Q: The target is a TF-B3 domain-containing protein from Gossypium: MTEKFKVVLDQIKKEKLRFHHSGGALPTVSSDLPVRDENGRSWKFNCKSEGGNFFSLSGTEWRSFAKSKVNPMVTLYWEEDEHVYTIRVRNF

The starting binder is a nanobody: QVQLVESGGGLVRTGGSLRLSCAASGSTSGISEMKWYRQAPGLQREWIATISYRGRTYYASSVEGRFTGSRENEETVYLYLNNLEPEDTAVYYCEVYVYKSGLFYWGQGTQVTVSS

Predicted structure:
Amino acid sequence: MTEKFKVVLDQIKKEKLRFHHSGGALPTVSSDLPVRDENGRSWKFNCKSEGGNFFSLSGTEWRSFAKSKVNPMVTLYWEEDEHVYTIRVRNF
Amino acid sequence: QVQLVESGGGLVRTGGSLRLSCAASGSTSGISEMKWYRQAPGLQREWIATISYRGRTYYASSVEGRFTGSRENEETVYLYLNNLEPEDTAVYYCEVYVYKSGLFYWGQGTQVTVSS
């Protein structure tokens, strides 16, 4: 399990989250990225390359996911043995 | 270039059971989760089950306890439909994501019809 990012979401990031990814591994084609949450629900976040090893998560399912309570901290992982991205939420 | 083929649909009476199959073929390296959806006439496609690469299962509340998913191998999953009701009548679809290409693939579906 490899951490890809950990970030506190504000209102701007709840609409579109840009993050730096230096290791490759994310698809270079803009597409829906399947991400599984802690309850086993699978989300399709729109994932785009922004250039310079920056990527973004956005779209209807990203916004729906991000409607957590104020200032949630989210962590994205790559789970190598499951071949899937997973996301965890901690509200503070 | 992945092909998905669903099979095992048919006509059954209320209370009956079916086993659906989904088999992936072609360039299947990098297959991850395989998912089941269904679509009744005039309705949106509904997610009903996920079977993870390691065979973990997750279900929509509408089918939990009646449907059971399983994974034979990296390319083949089953969905066991039990205690079927007329409301389960739909075309059942399989979906796979190939993480190495970033592409989703769907089968053409298999019809399940439940008579009262």
């Amino acid at each position: 399990m490899t951490e890809k990012f950990k970030v506190v979401l504000d209102q701007i990031k709840k609409e579109k989250l840009r993050f730096h990814h230096s290791g490759g591994a994310l698809p270079t084609v803009s597409s829906d990225l399947p991400v599984r949450d802690e309850n086993g629900r699978s989300w399709k976040f729109n994932c785009k390359s922004e250039g310079g090893n920056f990527f973004s998560l956005s779209g209807t399912e990203w916004r729906s996911f991000a409607k957590s309570k104020v200032n949630p901290m989210v962590t994205l992982y790559w789970e190598e043995d499951e071949h899937v991205y997973t996301i965890r939420v901690r509200n503070f | 270039q992945v092909q998905l083929v669903e099979s095992g649909g048919g006509l059954v009476r209320t209370g009956g059971s079916l086993r659906l199959s989904c088999a992936a073929s072609g360039s299947t390296s990098g297959i991850s989760e395989m998912k089941w959806y269904r679509q009744a006439p005039g309705l949106q496609r509904e997610w009903i089950a996920t079977i993870s690469y390691r065979g973990r299962t997750y279900y929509a509340s509408s089918v939990e306890g009646r449907f059971t998913g399983s994974r034979e191998n990296e390319e083949t999953v089953y969905l066991y439909l039990n205690n079927l009701e007329p409301e389960d009548t739909a075309v059942y679809y399989c979906e796979v994501y190939v993480y190495k290409s970033g592409l989703f693939y769907w089968g053409q579906g298999t019809q399940v019809t439940v008579s009262s």

A: Every structure and binding outcome here is predicted by modelling, not measured.

Q: Numbering the nanobody sequentially, its CDR3 Gly102 only grazes target Pro27 and Ser31. How's predicted binding affected by glycine 102 to phenylalanine?

A: Positively, and this mutant becomes the parent. The ring lies against target Ala25, Leu26 and Pro27, probably covering a nonpolar loop surface that glycine leaves bare.

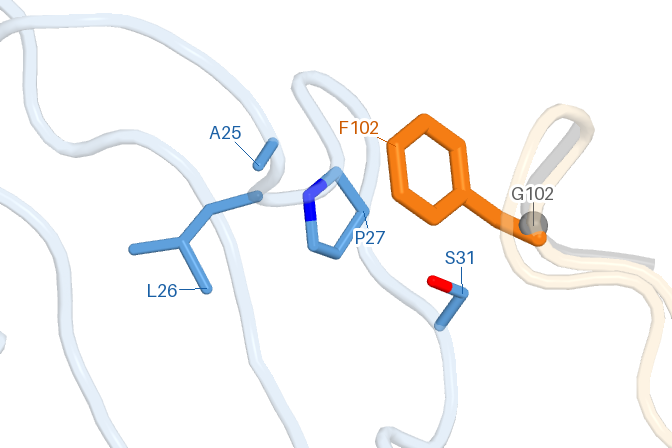
Glycine 102 to phenylalanine near target Ala25, Leu26 and Pro27, with the old side chain gray, the new orange and target residues blue. In every panel, a dashed line is a polar contact in that particular model; the discussion ignores those that don't recur across predictions.

Q: Binder Lys35 in CDR1 hydrogen-bonds to target Ser42, and CDR3 Tyr97 rests on target Pro34. How do lysine 35 to arginine and tyrosine 97 to arginine affect the computed favourability of binding?

A: It goes down, so the parent stays. Both arginines keep those neighbours, but the hydrogen bond disappears. That loss, or replacing a ring with a charge beside proline, could be responsible.

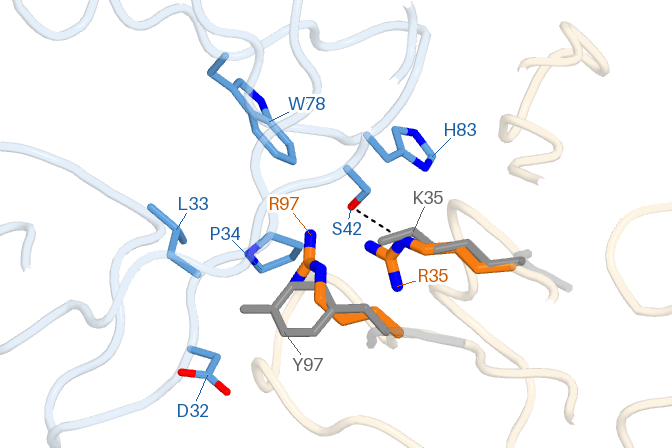
Lysine 35 to arginine and tyrosine 97 to arginine, with target Pro34 and Ser42.

Q: Binder Arg54 in CDR2 contacts target Asp81 and Glu82, bonding to Glu82 through its backbone. Is arginine 54 to leucine a predicted gain or loss?

A: Seemingly neither, and it isn't kept. Leucine preserves those contacts, suggesting the charge is dispensable, while binder Arg56 forms a salt bridge with Glu82.

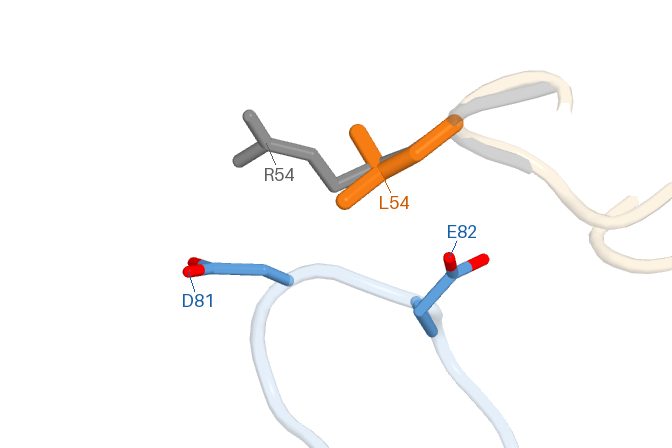
Arginine 54 to leucine beside target Asp81 and Glu82.

Q: Binder Thr50 in CDR2 skims target Gly40, while CDR3 Phe104 meets target Asp32, Pro34 and Lys44. How's modelled binding affected by threonine 50 to valine with phenylalanine 104 to leucine?

A: Negatively, so both are dropped. Valine remains marginal, and leucine holds only Lys44. The lost ring coverage is a plausible cause, though this pair doesn't isolate it.

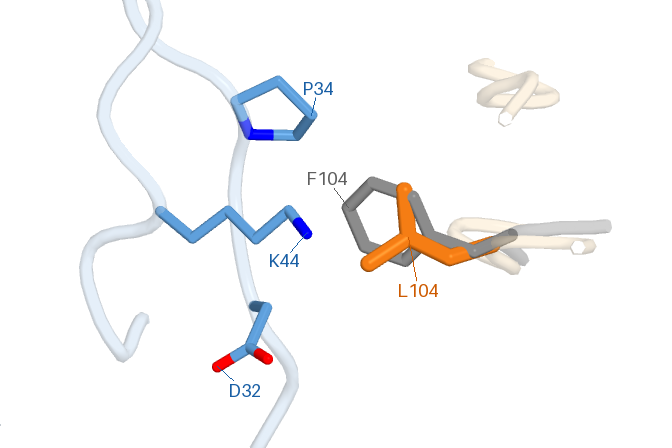
Phenylalanine 104 to leucine near target Asp32, Pro34 and Lys44.

Q: In CDR2, Ser52 hydrogen-bonds to target Glu82, Arg54 touches Asp81 and Glu82, and Tyr58 lies against target Arg36 and Gly40. What happens to predicted favourability with serine 52 to arginine, arginine 54 to methionine and tyrosine 58 to glutamine?

A: It falls, and the parent stands. Methionine preserves its contacts, but Arg52 gives up the Glu82 bond and crowds target Arg36, probably repelling it. Glutamine bonds to Gly40's backbone but leaves Arg36.

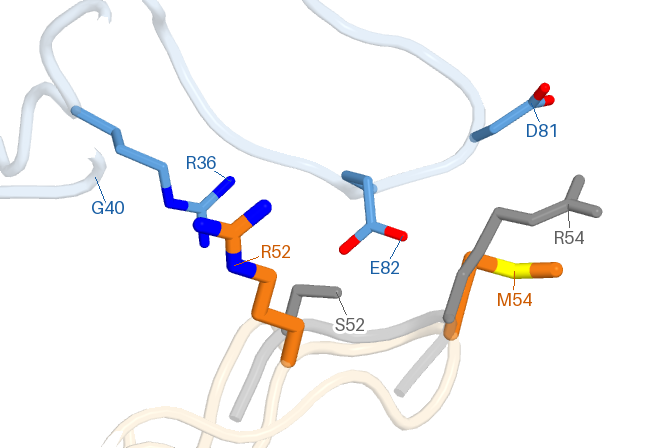
Serine 52 to arginine and arginine 54 to methionine, with target Arg36, Asp81 and Glu82.

Q: Binder Lys35 bonds to target Ser42, Arg56 now only brushes Glu82, and CDR3 Tyr99 contacts target Trp78 and His83. Are lysine 35 to arginine, arginine 56 to tyrosine and tyrosine 99 to threonine together a gain or a loss?

A: A wash in the predictions, so none is kept. The Ser42 bond goes, Tyr56 stays peripheral, and threonine scarcely reaches His83. New contacts from binder framework Trp47 to target Gly40 and Arg41 may compensate.

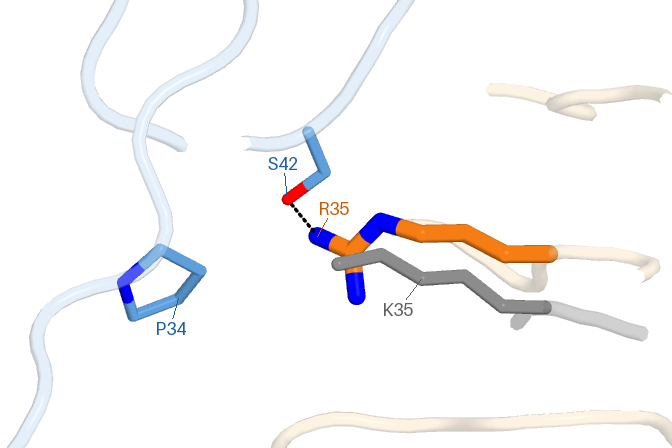
Lysine 35 to arginine near target Pro34 and Ser42.

Q: Binder Glu33 in CDR1 forms a salt bridge with target Arg36 and touches Val84, while Ser52 bonds to target Glu82. How's predicted binding affected by glutamate 33 to aspartate with serine 52 to threonine?

A: It isn't, really, and the parent remains. The salt bridge and hydrogen bond both survive, which may explain the tolerance. Aspartate loses Val84 and sits near the similarly charged Glu82, while threonine adds contact with Arg36.

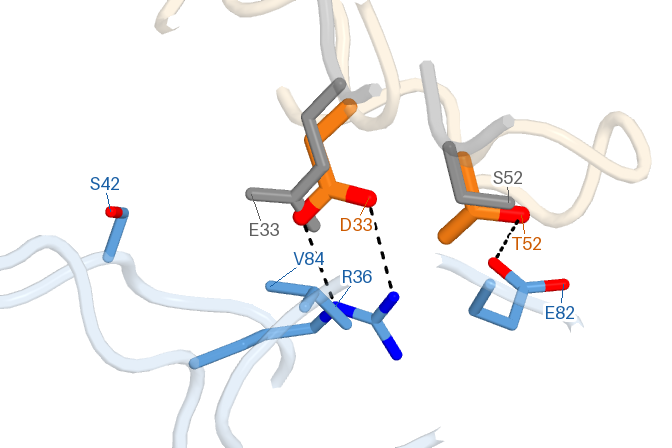
Glutamate 33 to aspartate and serine 52 to threonine, with target Arg36, Glu82 and Val84.

Q: Binder Glu33 pairs with target Arg36, CDR2 Tyr53 touches Glu82 and His83, and Tyr99 meets Trp78 and His83. How does computed favourability respond to glutamate 33 to aspartate, tyrosine 53 to arginine and tyrosine 99 to tryptophan?

A: It goes up, and all three enter the parent. Tryptophan spreads across target Leu33, Pro34, Trp78, His83, Val84 and Tyr85, and hydrogen-bonds to His83's backbone. Asp33 keeps the salt bridge, and Arg53 keeps its neighbours but loses a backbone bond to Glu82. The larger ring filling a mostly nonpolar patch is an appealing explanation, but it isn't isolated.

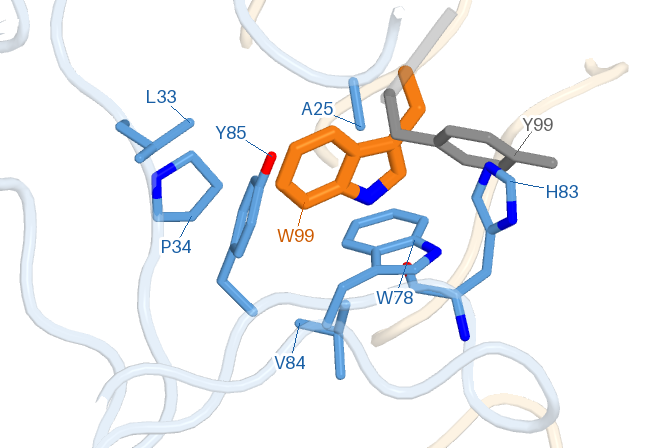
Tyrosine 99 to tryptophan among target Leu33, Pro34, Trp78, His83, Val84 and Tyr85.

Q: Binder Tyr58 now hydrogen-bonds to target Arg36 and lies along Asn39 and Gly40. Is tyrosine 58 to lysine a gain or a loss?

A: A large predicted loss, so tyrosine stays. Lysine touches only target Gly40 and Arg41, and binder Trp47 loses hold of both. A flexible positive chain probably suits this arginine-flanked loop much less than a ring with a hydroxyl.

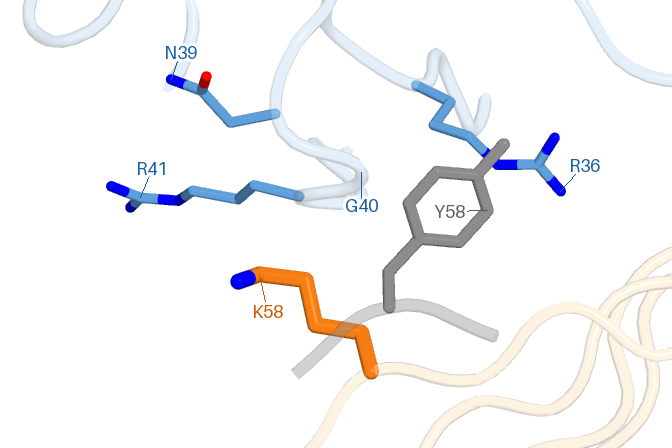
Tyrosine 58 to lysine near target Arg36, Asn39, Gly40 and Arg41.

Q: With binder Tyr58 on that loop and Trp99 across its broad patch, how's modelled binding affected by tyrosine 58 to glutamine plus tryptophan 99 to tyrosine?

A: Very negatively, and neither is kept. Glutamine loses target Arg36 and merely skirts the loop, while Tyr99 retains only target Trp78 and His83. Both losses may contribute.

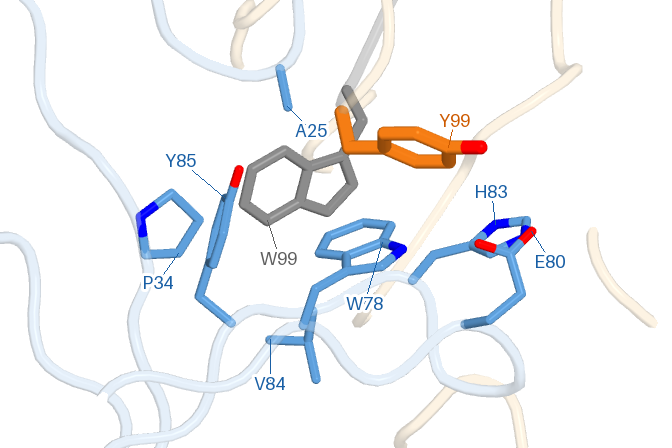
Tryptophan 99 to tyrosine, with target Pro34, Trp78, His83, Val84 and Tyr85.

Q: Binder Phe104 still meets target Asp32, Pro34 and Lys44. What does phenylalanine 104 to leucine alone do to predicted favourability?

A: It lowers it, so phenylalanine stays. Leucine loses Asp32, and binder Trp99 slips off target Leu33 and Pro34. The ring may both cover this strand and support the tryptophan.

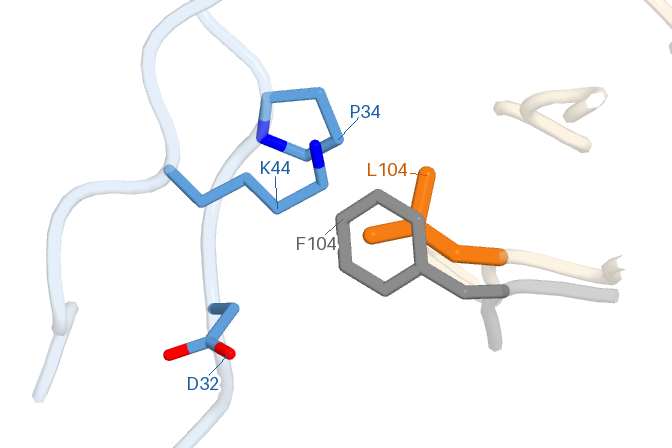
Phenylalanine 104 to leucine beside target Asp32, Pro34 and Lys44.

Q: Binder Asp33 and CDR3 Glu95 form salt bridges with target Arg36 and Lys44 respectively, and Phe102 covers Ala25 through Pro27. Do aspartate 33 to glycine, glutamate 95 to serine and phenylalanine 102 to proline make a gain or a loss?

A: A large computed loss, leaving the parent unchanged. The mutant can't be reliably placed on the target, so its contacts are unknown. Removing both acids and the ring may strip away too much anchoring.

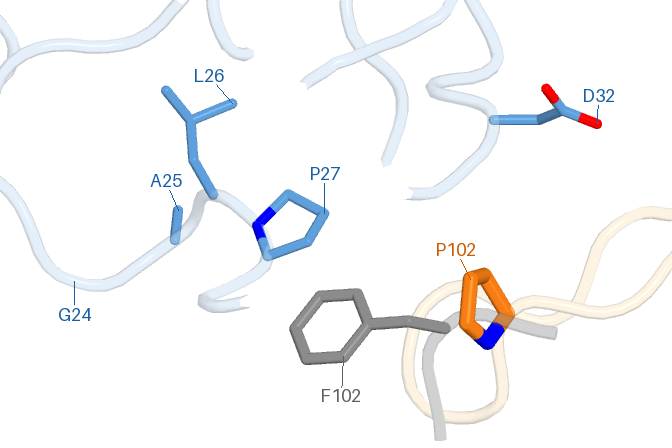
Phenylalanine 102 to proline, with target Ala25, Leu26 and Pro27.

Q: Binder Ser52 hydrogen-bonds to target Glu82. How's predicted binding affected by serine 52 to asparagine?

A: Negatively, so serine stays. The bond survives, but binder Arg54 loses its packing against target Asp81 and Glu82, and Trp99 leaves Val84. The longer side chain may nudge its neighbours out of place.

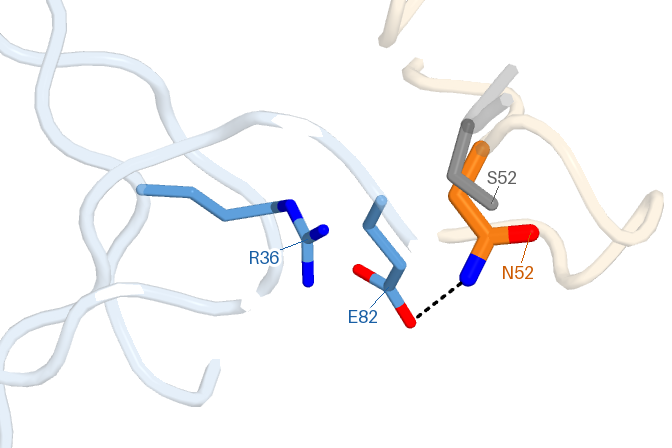
Serine 52 to asparagine near target Arg36 and Glu82.

Q: Binder Asp33 pairs with target Arg36, and Phe104 spans Asp32, Pro34 and Lys44. How does modelled favourability change with aspartate 33 to tryptophan and phenylalanine 104 to leucine?

A: It drops sharply, no dependable bound arrangement emerges, and the parent stays. The leucine alone costs less, suggesting that trading the salt bridge for a bulky ring adds to the damage.

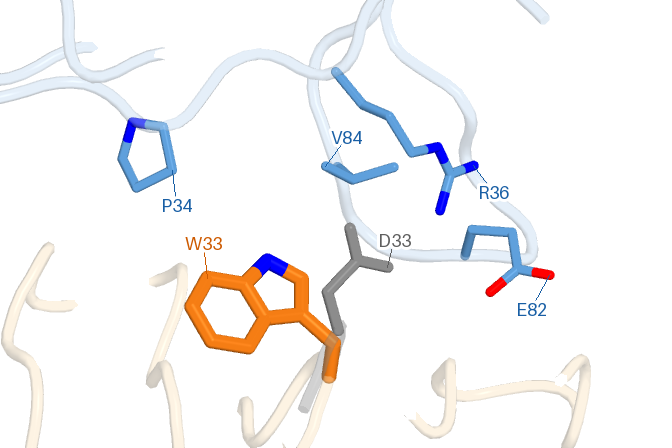
Aspartate 33 to tryptophan, with target Pro34, Arg36, Glu82 and Val84.

Q: Binder Ser29 in CDR1 has no lasting contact with the target. Is serine 29 to glycine a gain or a loss?

A: Seemingly a loss, by prediction, and it isn't kept. Glycine makes no steady contact either, so direct contacts don't explain it. Binder Trp99 loses target Leu33 and Pro34, perhaps an indirect effect of a looser CDR1.

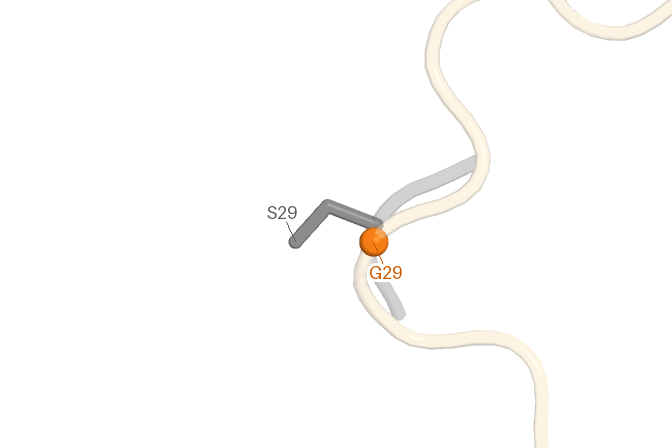
Serine 29 to glycine, with no target residue close enough to draw.

Q: Binder Tyr58 holds target Arg36, Asn39 and Gly40, and Phe102 covers Ala25, Leu26 and Pro27. How's computed binding affected by tyrosine 58 to glutamine with phenylalanine 102 to leucine?

A: Very negatively, so both rings stay. Glutamine keeps only Gly40, leucine misses target Leu26, and binder Trp47 again loses Gly40 and Arg41. Reduced coverage at either site could be the cause.

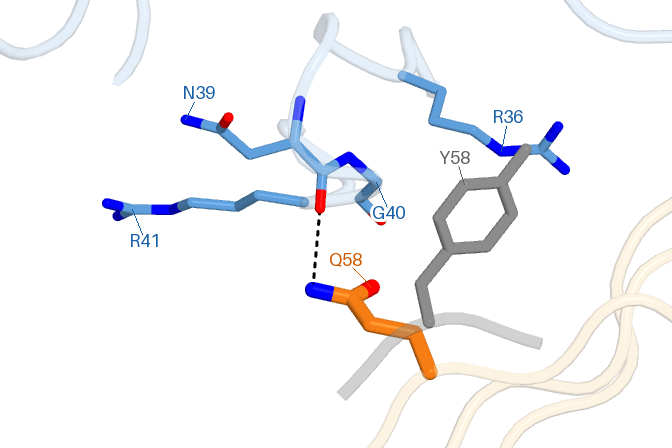
Tyrosine 58 to glutamine near target Arg36, Asn39, Gly40 and Arg41.

Q: Binder Asp33 pairs with target Arg36, Arg53 touches Glu82 and His83, and Phe102 covers its loop. What happens to predicted favourability with aspartate 33 to glutamate, arginine 53 to tyrosine and phenylalanine 102 to proline?

A: It falls steeply, and the parent holds. Glu33 keeps the salt bridge and Tyr53 keeps both neighbours, but proline has no lasting target contact. Since the other two restore starting residues, losing the phenylalanine is the likeliest cause, though unproven.

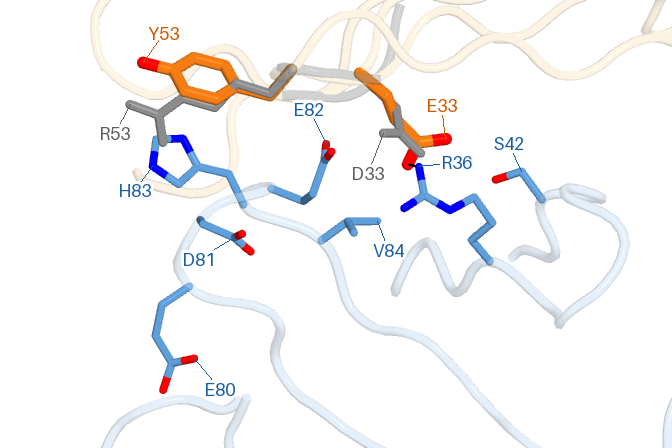
Aspartate 33 to glutamate and arginine 53 to tyrosine, with target Arg36, Glu82 and His83.

Q: Binder Arg54 lies against target Asp81 and Glu82, while CDR3 Val98 has no steady target contact. Is arginine 54 to leucine with valine 98 to aspartate a gain or a loss?

A: Seemingly a gain in the model, and this becomes the parent. Leucine keeps both neighbours and adds a backbone hydrogen bond to Glu82, while Asp98 stays off the target. The leucine alone is neutral in an earlier parent, so the contacts don't settle which substitution matters.

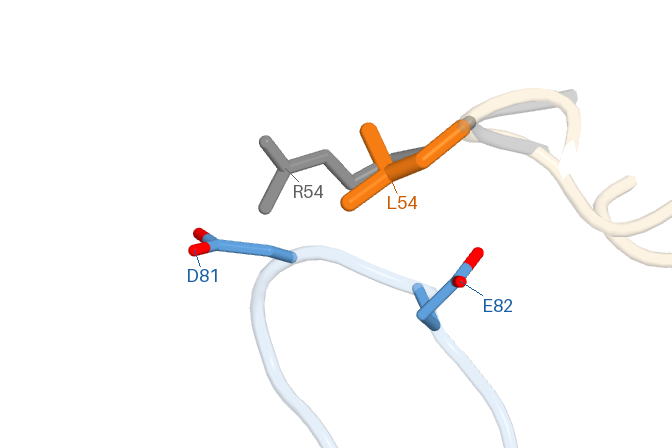
Arginine 54 to leucine next to target Asp81 and Glu82.

Q: Binder Arg53 now rests against target Glu82 and bonds to it through its backbone, and Phe102 covers Ala25, Leu26 and Pro27. How's predicted binding affected by arginine 53 to alanine with phenylalanine 102 to isoleucine?

A: Very negatively, so neither is kept. Alanine hardly reaches Glu82, and isoleucine retains only Pro27. Both smaller side chains uncover target surface, and either could account for the drop.

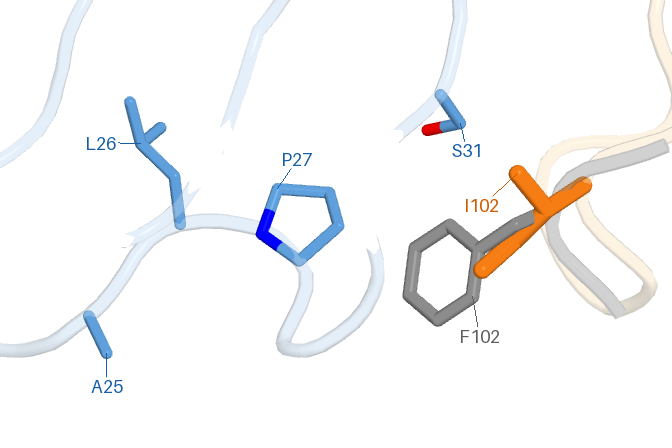
Phenylalanine 102 to isoleucine near target Ala25, Leu26 and Pro27.

Q: Which design comes out best overall?

A: The one carrying Asp33, Arg53, Leu54, Asp98, Trp99 and Phe102. It is predicted to bind far better than the start, with a confidently modelled interface.

Its sequence is: QVQLVESGGGLVRTGGSLRLSCAASGSTSGISDMKWYRQAPGLQREWIATISRLGRTYYASSVEGRFTGSRENEETVYLYLNNLEPEDTAVYYCEVYDWKSFLFYWGQGTQVTVSS

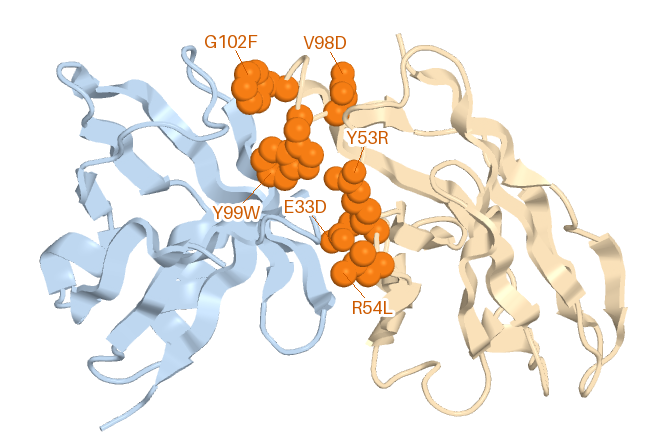
The final complex, with the target pale blue, the binder pale orange and side chains that differ from the start as orange spheres.

Q: What does this target want from a binder?

A: The predictions favour aromatic side chains at the main contact sites. Binder Phe102 covers target Ala25 through Pro27, Phe104 spans Asp32, Pro34 and Lys44, and Tyr58 holds Arg36 and the loop around Gly40. Single substitutions support each of these. Binder Trp99 fills the patch around target Trp78 and His83, though its benefit is seen only alongside other changes.

The favoured designs also have acids at binder positions 33 and 95, facing target Arg36 and Lys44. Target Glu82 is best met by a small hydroxyl side chain at 52 and backbone hydrogen bonds from 53 and 54, with no charge needed at 54.

The predictions argue against replacing the rings at 58, 102 and 104 with smaller or flexible side chains, and against glycine at 29. More tentatively, they disfavour removing the acids or bringing positive charge close to target Arg36.